A nanobody against a Mur ligase C-terminal domain

The surface this nanobody covers runs from a helix across an exposed strand edge to a loop and a second helix, mixing hydrophobic side chains with charged ones. It belongs to a Mur ligase C-terminal domain-containing protein from Pseudomonadota.

Target: MTFVNDSKATNVDAAARSLALFPRVRWIVGGQLKDDGISALQSSLDPVVKAYAIGAQAMEVVRDLKGVEVEVCSDMATAVRSAAKESEPGDTVLLAPAAASFDAYGSFEERGEDFVAEVRKATR

Starting nanobody: QVQLQESGGGLVQAGGSLRLSCAASGSISSLDIVGWYRQAPGKQRELVAVIQPGKTDYADSVKGRFTISRDNAKNTVYLQMDSLRPEDTAVYYCNALNLNWEPSLYWGQGTQVTVSS

The predicted pose of the binder on its target:
Amino acid sequence: MTFVNDSKATNVDAAARSLALFPRVRWIVGGQLKDDGISALQSSLDPVVKAYAIGAQAMEVVRDLKGVEVEVCSDMATAVRSAAKESEPGDTVLLAPAAASFDAYGSFEERGEDFVAEVRKATR
Amino acid sequence: QVQLQESGGGLVQAGGSLRLSCAASGSISSLDIVGWYRQAPGKQRELVAVIQPGKTDYADSVKGRFTISRDNAKNTVYLQMDSLRPEDTAVYYCNALNLNWEPSLYWGQGTQVTVSS
Repeated sequence: MTFVNDSKATNVDAAARSLALFPRVRWIVGGQLKDDGISALQSSLDPVVKAYAIGAQAMEVVRDLKGVEVEVCSDMATAVRSAAKESEPGDTVLLAPAAASFDAYGSFEERGEDFVAEVRKATR
Repeated sequence: QVQLQESGGGLVQAGGSLRLSCAASGSISSLDIVGWYRQAPGKQRELVAVIQPGKTDYADSVKGRFTISRDNAKNTVYLQMDSLRPEDTAVYYCNALNLNWEPSLYWGQGTQVTVSS
């Protein structure tokens, strides 16, 4: 399995481009969503095996995504642990949040660093 | 149309316990996913516990002290808070989603939990 940190994908367009790069994605998504939410990503879900929703608006992610399993995760640690545990060969665990990070982090770089730290814990 | 009501907050000494309730009113009799959030003064709202089909999860800061549970007959979700600490002081909110019905609803009122040292 592969882990990809695209924490700088702070909007739906950036997340859509990131999702399109991989054939099988376990998608970590969420944070401070734009007013329109993430419904625009509905057409980008073909590679998504499962979504792991984080952040203050994780419930809105469940609301906005149809036809894909979404797990609500209390934090990045839970999202990474669940995604790593459930991964199969060929899966990509992708952090592409489609959201600003300020609900839980000082920057998108800090969010990305948290993802990397949790990946190291889950894969040791 | 579904409305959520939090209850059970109050003032408690450190080490004490409280049980919060999140009850749905209106035409919907079940809750599929319920999250308990809290917001302390000057901080962002954080998810502390969630109950969803086949899973429960807790923030690390409350794991082992808080227990989320549901009574499906009453369409009510509880947050049992034990071994409370002053840092647990916050307004606690529930948010819920019925997977077969309308989008999740936020009530915005919350219930105050104050833990004195």

Numbering is sequential along each chain, not by an antibody scheme. All structures and effects on binding come from computation rather than experiment. Each mutant is compared with the parent sequence, the best design so far, and its mutations are kept only if it ranks higher.

1. Q: What does A96K do in the nanobody's CDR3? A: The mutant ranks far lower. Alanine only grazes target M59, and with lysine the complex cannot be modelled reliably. A long, charged side chain may not fit here.

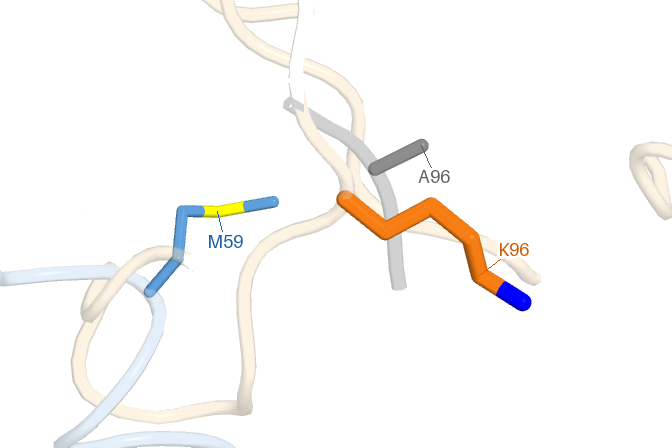
A96K near target M59, with the mutant laid onto the earlier pose, the old side chain gray, the new one orange and the target blue. Dashes in these pictures mark polar contacts in a single prediction; the text goes by what most predictions agree on, which may be fewer bonds.

2. Q: And S104P+L105I, further along CDR3? A: Computed binding goes up, making this the parent sequence. Neither original residue holds a steady contact, nor does the new proline, but I105 lies against target M59, E60 and R63. Nanobody Q52 also reaches target E71. Proline may stiffen the loop while isoleucine covers the helix, though their effects cannot be separated.

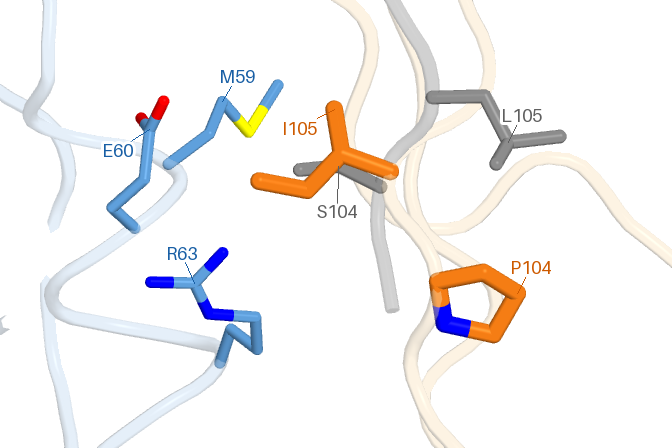
S104P+L105I beside target M59, E60 and R63.

3. Q: How does D57V fare in CDR2? A: Predicted affinity falls. Aspartate hydrogen-bonds to target T78 and to the backbone and side chain of S74. Valine rests against target C73 and S74, but its hydrocarbon side chain cannot replace those bonds, which probably explains the loss.

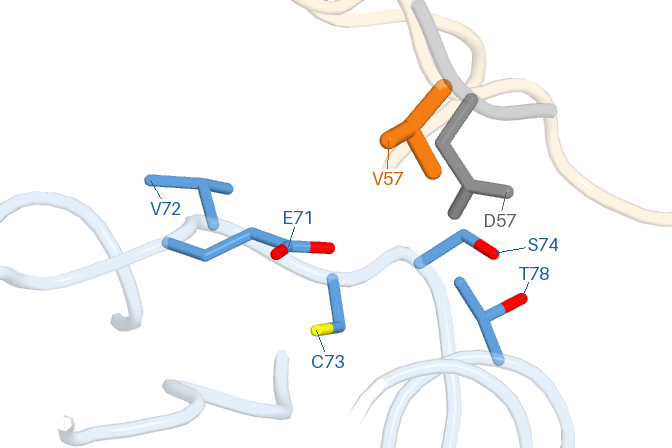
D57V with target E71 through S74 and T78.

4. Q: What about L97V in CDR3? A: It scores below the parent sequence. Both residues touch target M59 and V62, so the contacts offer no clear explanation. The shorter valine may fill the space less snugly.

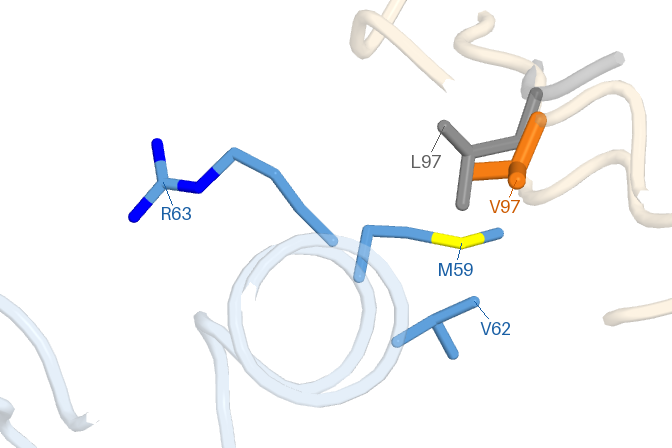
L97V facing target M59, V62 and R63.

5. Q: What follows from L99M, also in CDR3? A: It is predicted to stabilize the complex and joins the parent sequence. Leucine merely brushes target V62, whereas methionine settles against target R63. Its flexible, unbranched chain plausibly suits the hydrocarbon stem of that arginine.

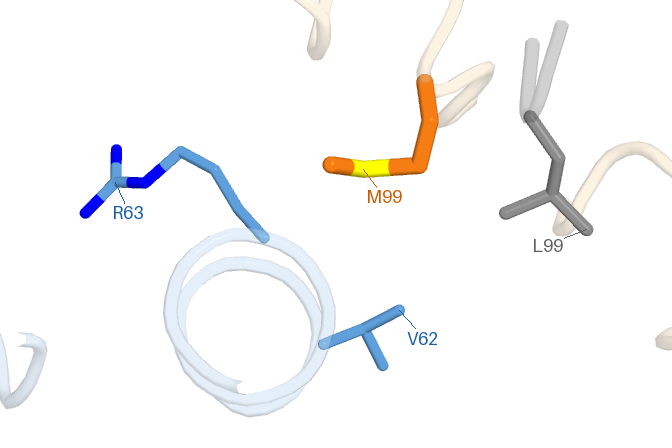
L99M near target V62 and R63, with the old binder laid onto the new pose.

6. Q: And N100G, next door? A: Computed binding goes down. Neither residue has a lasting contact with the target, yet nanobody M99 and P104, which both meet target R63 in the parent sequence, lose it. Glycine may loosen the loop that positions them.

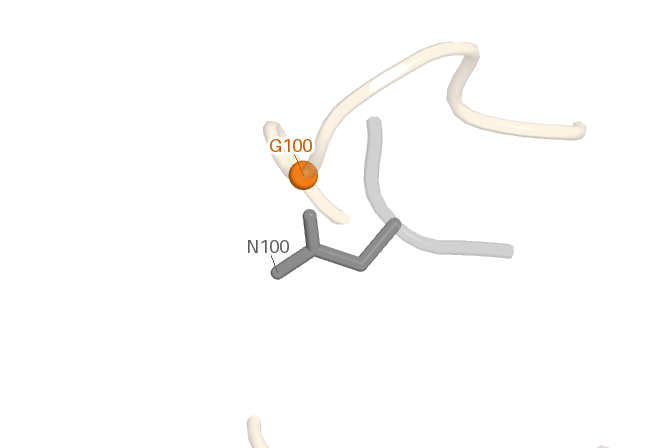
N100G, with no target residue close enough to be drawn.

7. Q: What happens with V50W in CDR2? A: Predicted affinity falls steeply. Valine sits against target V72, a close hydrophobic pairing, while the tryptophan mutant has no trustworthy modelled pose. The large ring probably crowds the strand.

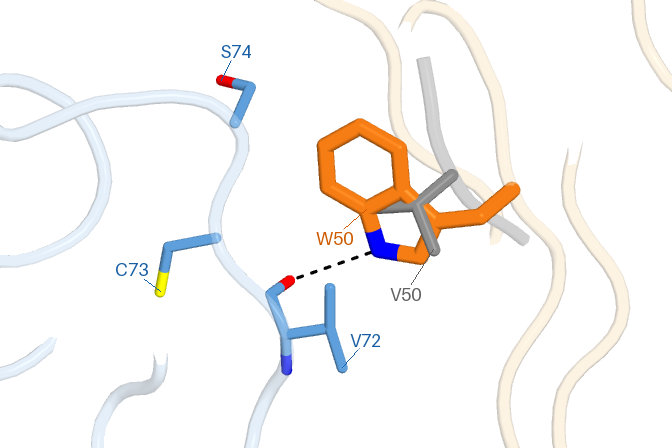
V50W beside target V72, C73 and S74.

8. Q: Where does D57N leave CDR2? A: The mutant ranks higher and becomes the parent sequence. Asparagine keeps the hydrogen bonds to target S74, still touches T78 without bonding to it, and adds a bond to the V72 backbone. Unlike aspartate, its side chain can donate to a backbone carbonyl, a likely advantage at a strand edge. Nanobody Y37 also gains a hydrogen bond to the target A56 backbone.

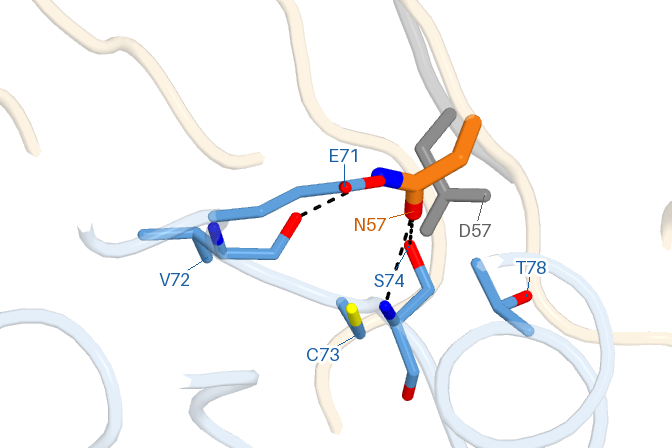
D57N with target E71 through S74 and T78.

9. Q: What does I33V+K55G do across CDR1 and CDR2? A: Computed binding is about unchanged, so the parent sequence stays. V33 keeps target M59 and V72 but loses V62. G55 gives up lysine's salt bridges to target E71 and E86, but also escapes the like charge of target K50. These effects may offset each other.

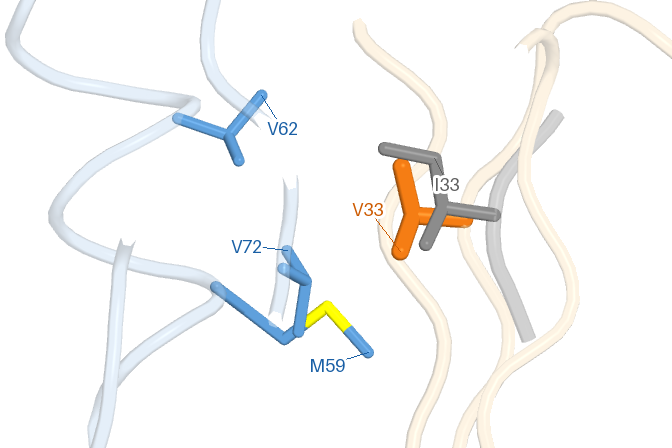
I33V among target M59, V62 and V72.

10. Q: How does L97R fare in CDR3? A: It scores far below the parent sequence. Leucine's contacts with target M59 and V62 give way to a complex too uncertain to interpret. Together with L97V, this suggests the spot favors a hydrophobic side chain of leucine's size.

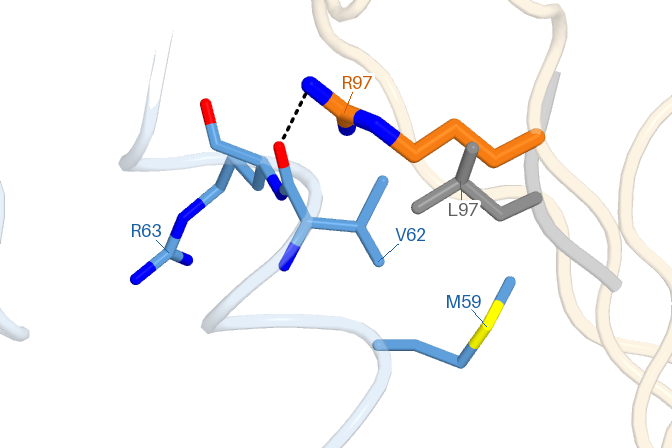
L97R facing target M59, V62 and R63.

11. Q: What about K55G+I105T, in CDR2 and CDR3? A: The pair is predicted to destabilize the complex. The salt bridges at 55 vanish again, and the smaller, polar T105 only skims target M59 and E60. Nanobody N95 and L97 lose target M59, and M99 loses R63. Since K55G is tolerated alongside I33V, suspicion falls on I105T, though it is not tested alone.

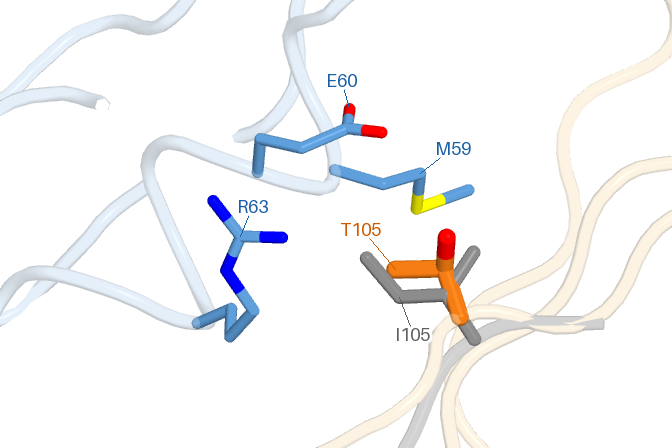
I105T beside target M59, E60 and R63.

12. Q: And N57T+M99V, in the same loops? A: Computed binding goes down sharply. T57 keeps the hydrogen bond to the target V72 backbone but loses those to S74, while V99 leaves target R63 and only just reaches V62. Nanobody Y37 loses its bond to target A56, although K55 gains one to target S82. Either mutation could be responsible.

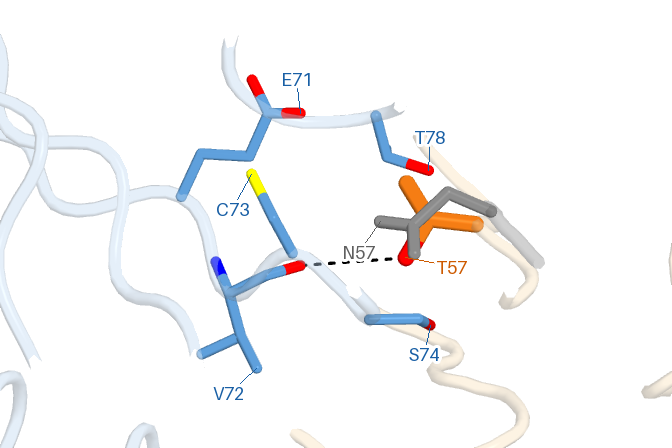
N57T with target E71 through S74 and T78.

13. Q: What comes of G35I+N57R, in CDR1 and CDR2? A: The mutant ranks much lower. I35 meets target M59 and V72, where glycine hardly touches M59. R57 trades the bonds to target V72 and S74 for a salt bridge to E71 and a hydrogen bond to S82. Nanobody D60 loses its links to target D75 and R81, so the added bulk may shift the binder.

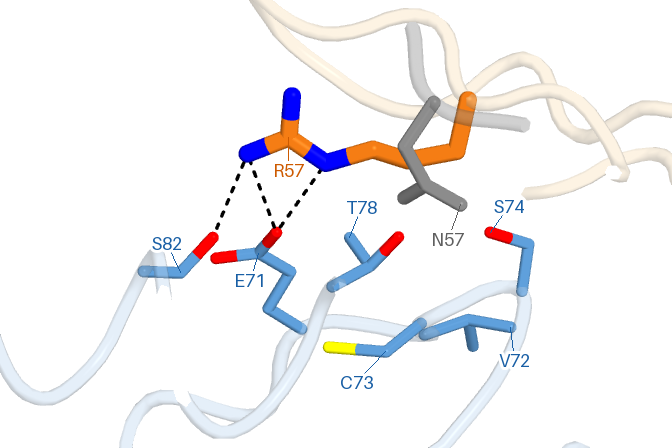
N57R with target E71 through S74, T78 and S82.

14. Q: How about K55R+N95D, in CDR2 and CDR3? A: Predicted affinity falls a long way. R55 keeps lysine's partners, and D95 stays on target M59 while adding a salt bridge to R63. However, nanobody M99 and P104 lose that arginine, and Y37 loses its bond to target A56. The new charge pair may disturb the packing, though neither mutation is isolated.

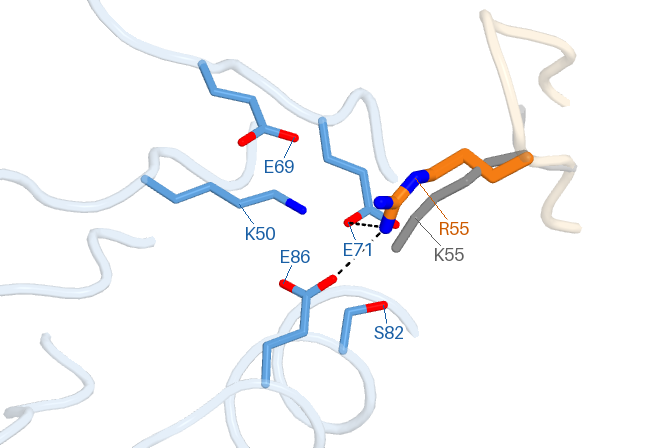
K55R among target K50, E69, E71, S82 and E86.

15. Q: What does N57W do in CDR2? A: It is predicted to destabilize the complex greatly. Tryptophan spreads over target C73, S74 and D75, hydrogen-bonding to C73 and D75 instead of V72 and S74. Nanobody Y37 and Q44 lose their packing against target A56 and D103, respectively, although W101 gains target K66. The ring probably displaces the binder.

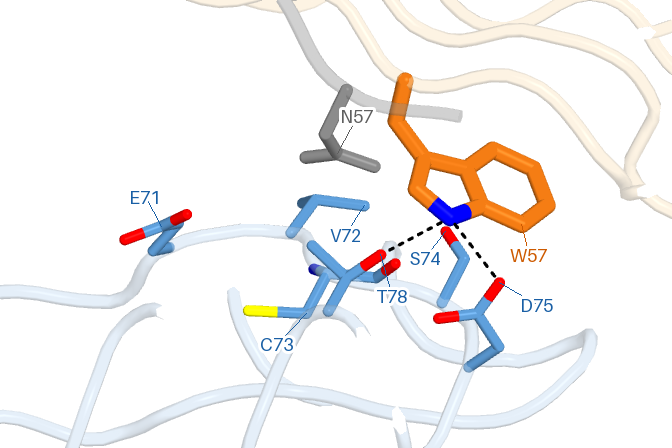
N57W with target E71 through D75 and T78.

16. Q: And N57D+N95Y, in CDR2 and CDR3? A: The pair scores far below the parent sequence. D57 still bonds to target S74 but not V72, and Y95 touches target M59 as asparagine does. Nanobody R45 gains target A56 and E60, while I33 loses target V72 and Y58 loses T78, suggesting a shifted pose. Mutant 8 shows a more modest cost for aspartate alone, so tyrosine probably adds to it.

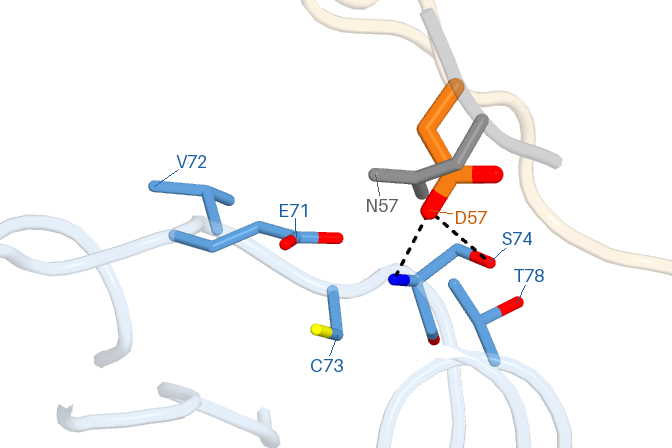
N57D with target E71 through S74 and T78.

The best design is mutant 8, carrying D57N+L99M+S104P+L105I. It ranks far higher than the starting nanobody, and its interface is predicted with confidence.

Final nanobody: QVQLQESGGGLVQAGGSLRLSCAASGSISSLDIVGWYRQAPGKQRELVAVIQPGKTNYADSVKGRFTISRDNAKNTVYLQMDSLRPEDTAVYYCNALNMNWEPPIYWGQGTQVTVSS

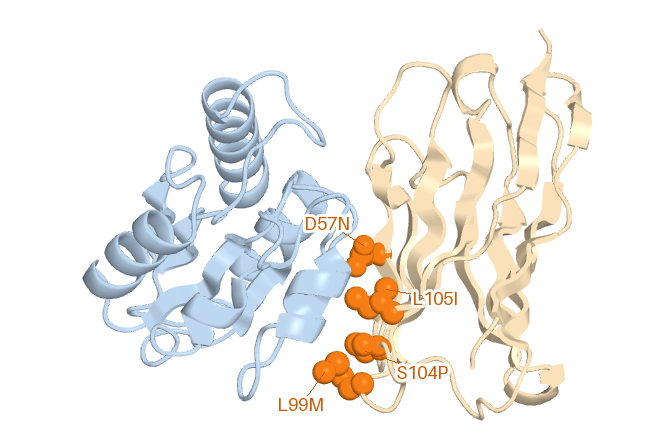
The whole final complex, with the target pale blue, the binder pale orange and side chains that differ from the start as orange spheres.

What does this target want? On the helix bearing M59, V62 and R63, the predictions favor hydrophobic cover from CDR3: leucine at nanobody position 97, methionine at 99, and isoleucine at 105 alongside proline at 104. Along target V72 to S74, they favor a compact valine at nanobody position 50 and a small hydrogen-bonding residue at 57, with asparagine the best tried. Nanobody I33 spans both patches, while Y37, Q52, Y58 and D60 add hydrogen bonds to the target backbone.

The predictions disfavor bulk at nanobody positions 50 and 57, valine at 57 or 97, long positive side chains at 96 and 97, and glycine at 100. Salt bridges appear less decisive: those of nanobody K55 can go in one pairing without a net computed cost, and new ones do not rescue mutants that lose the existing fit.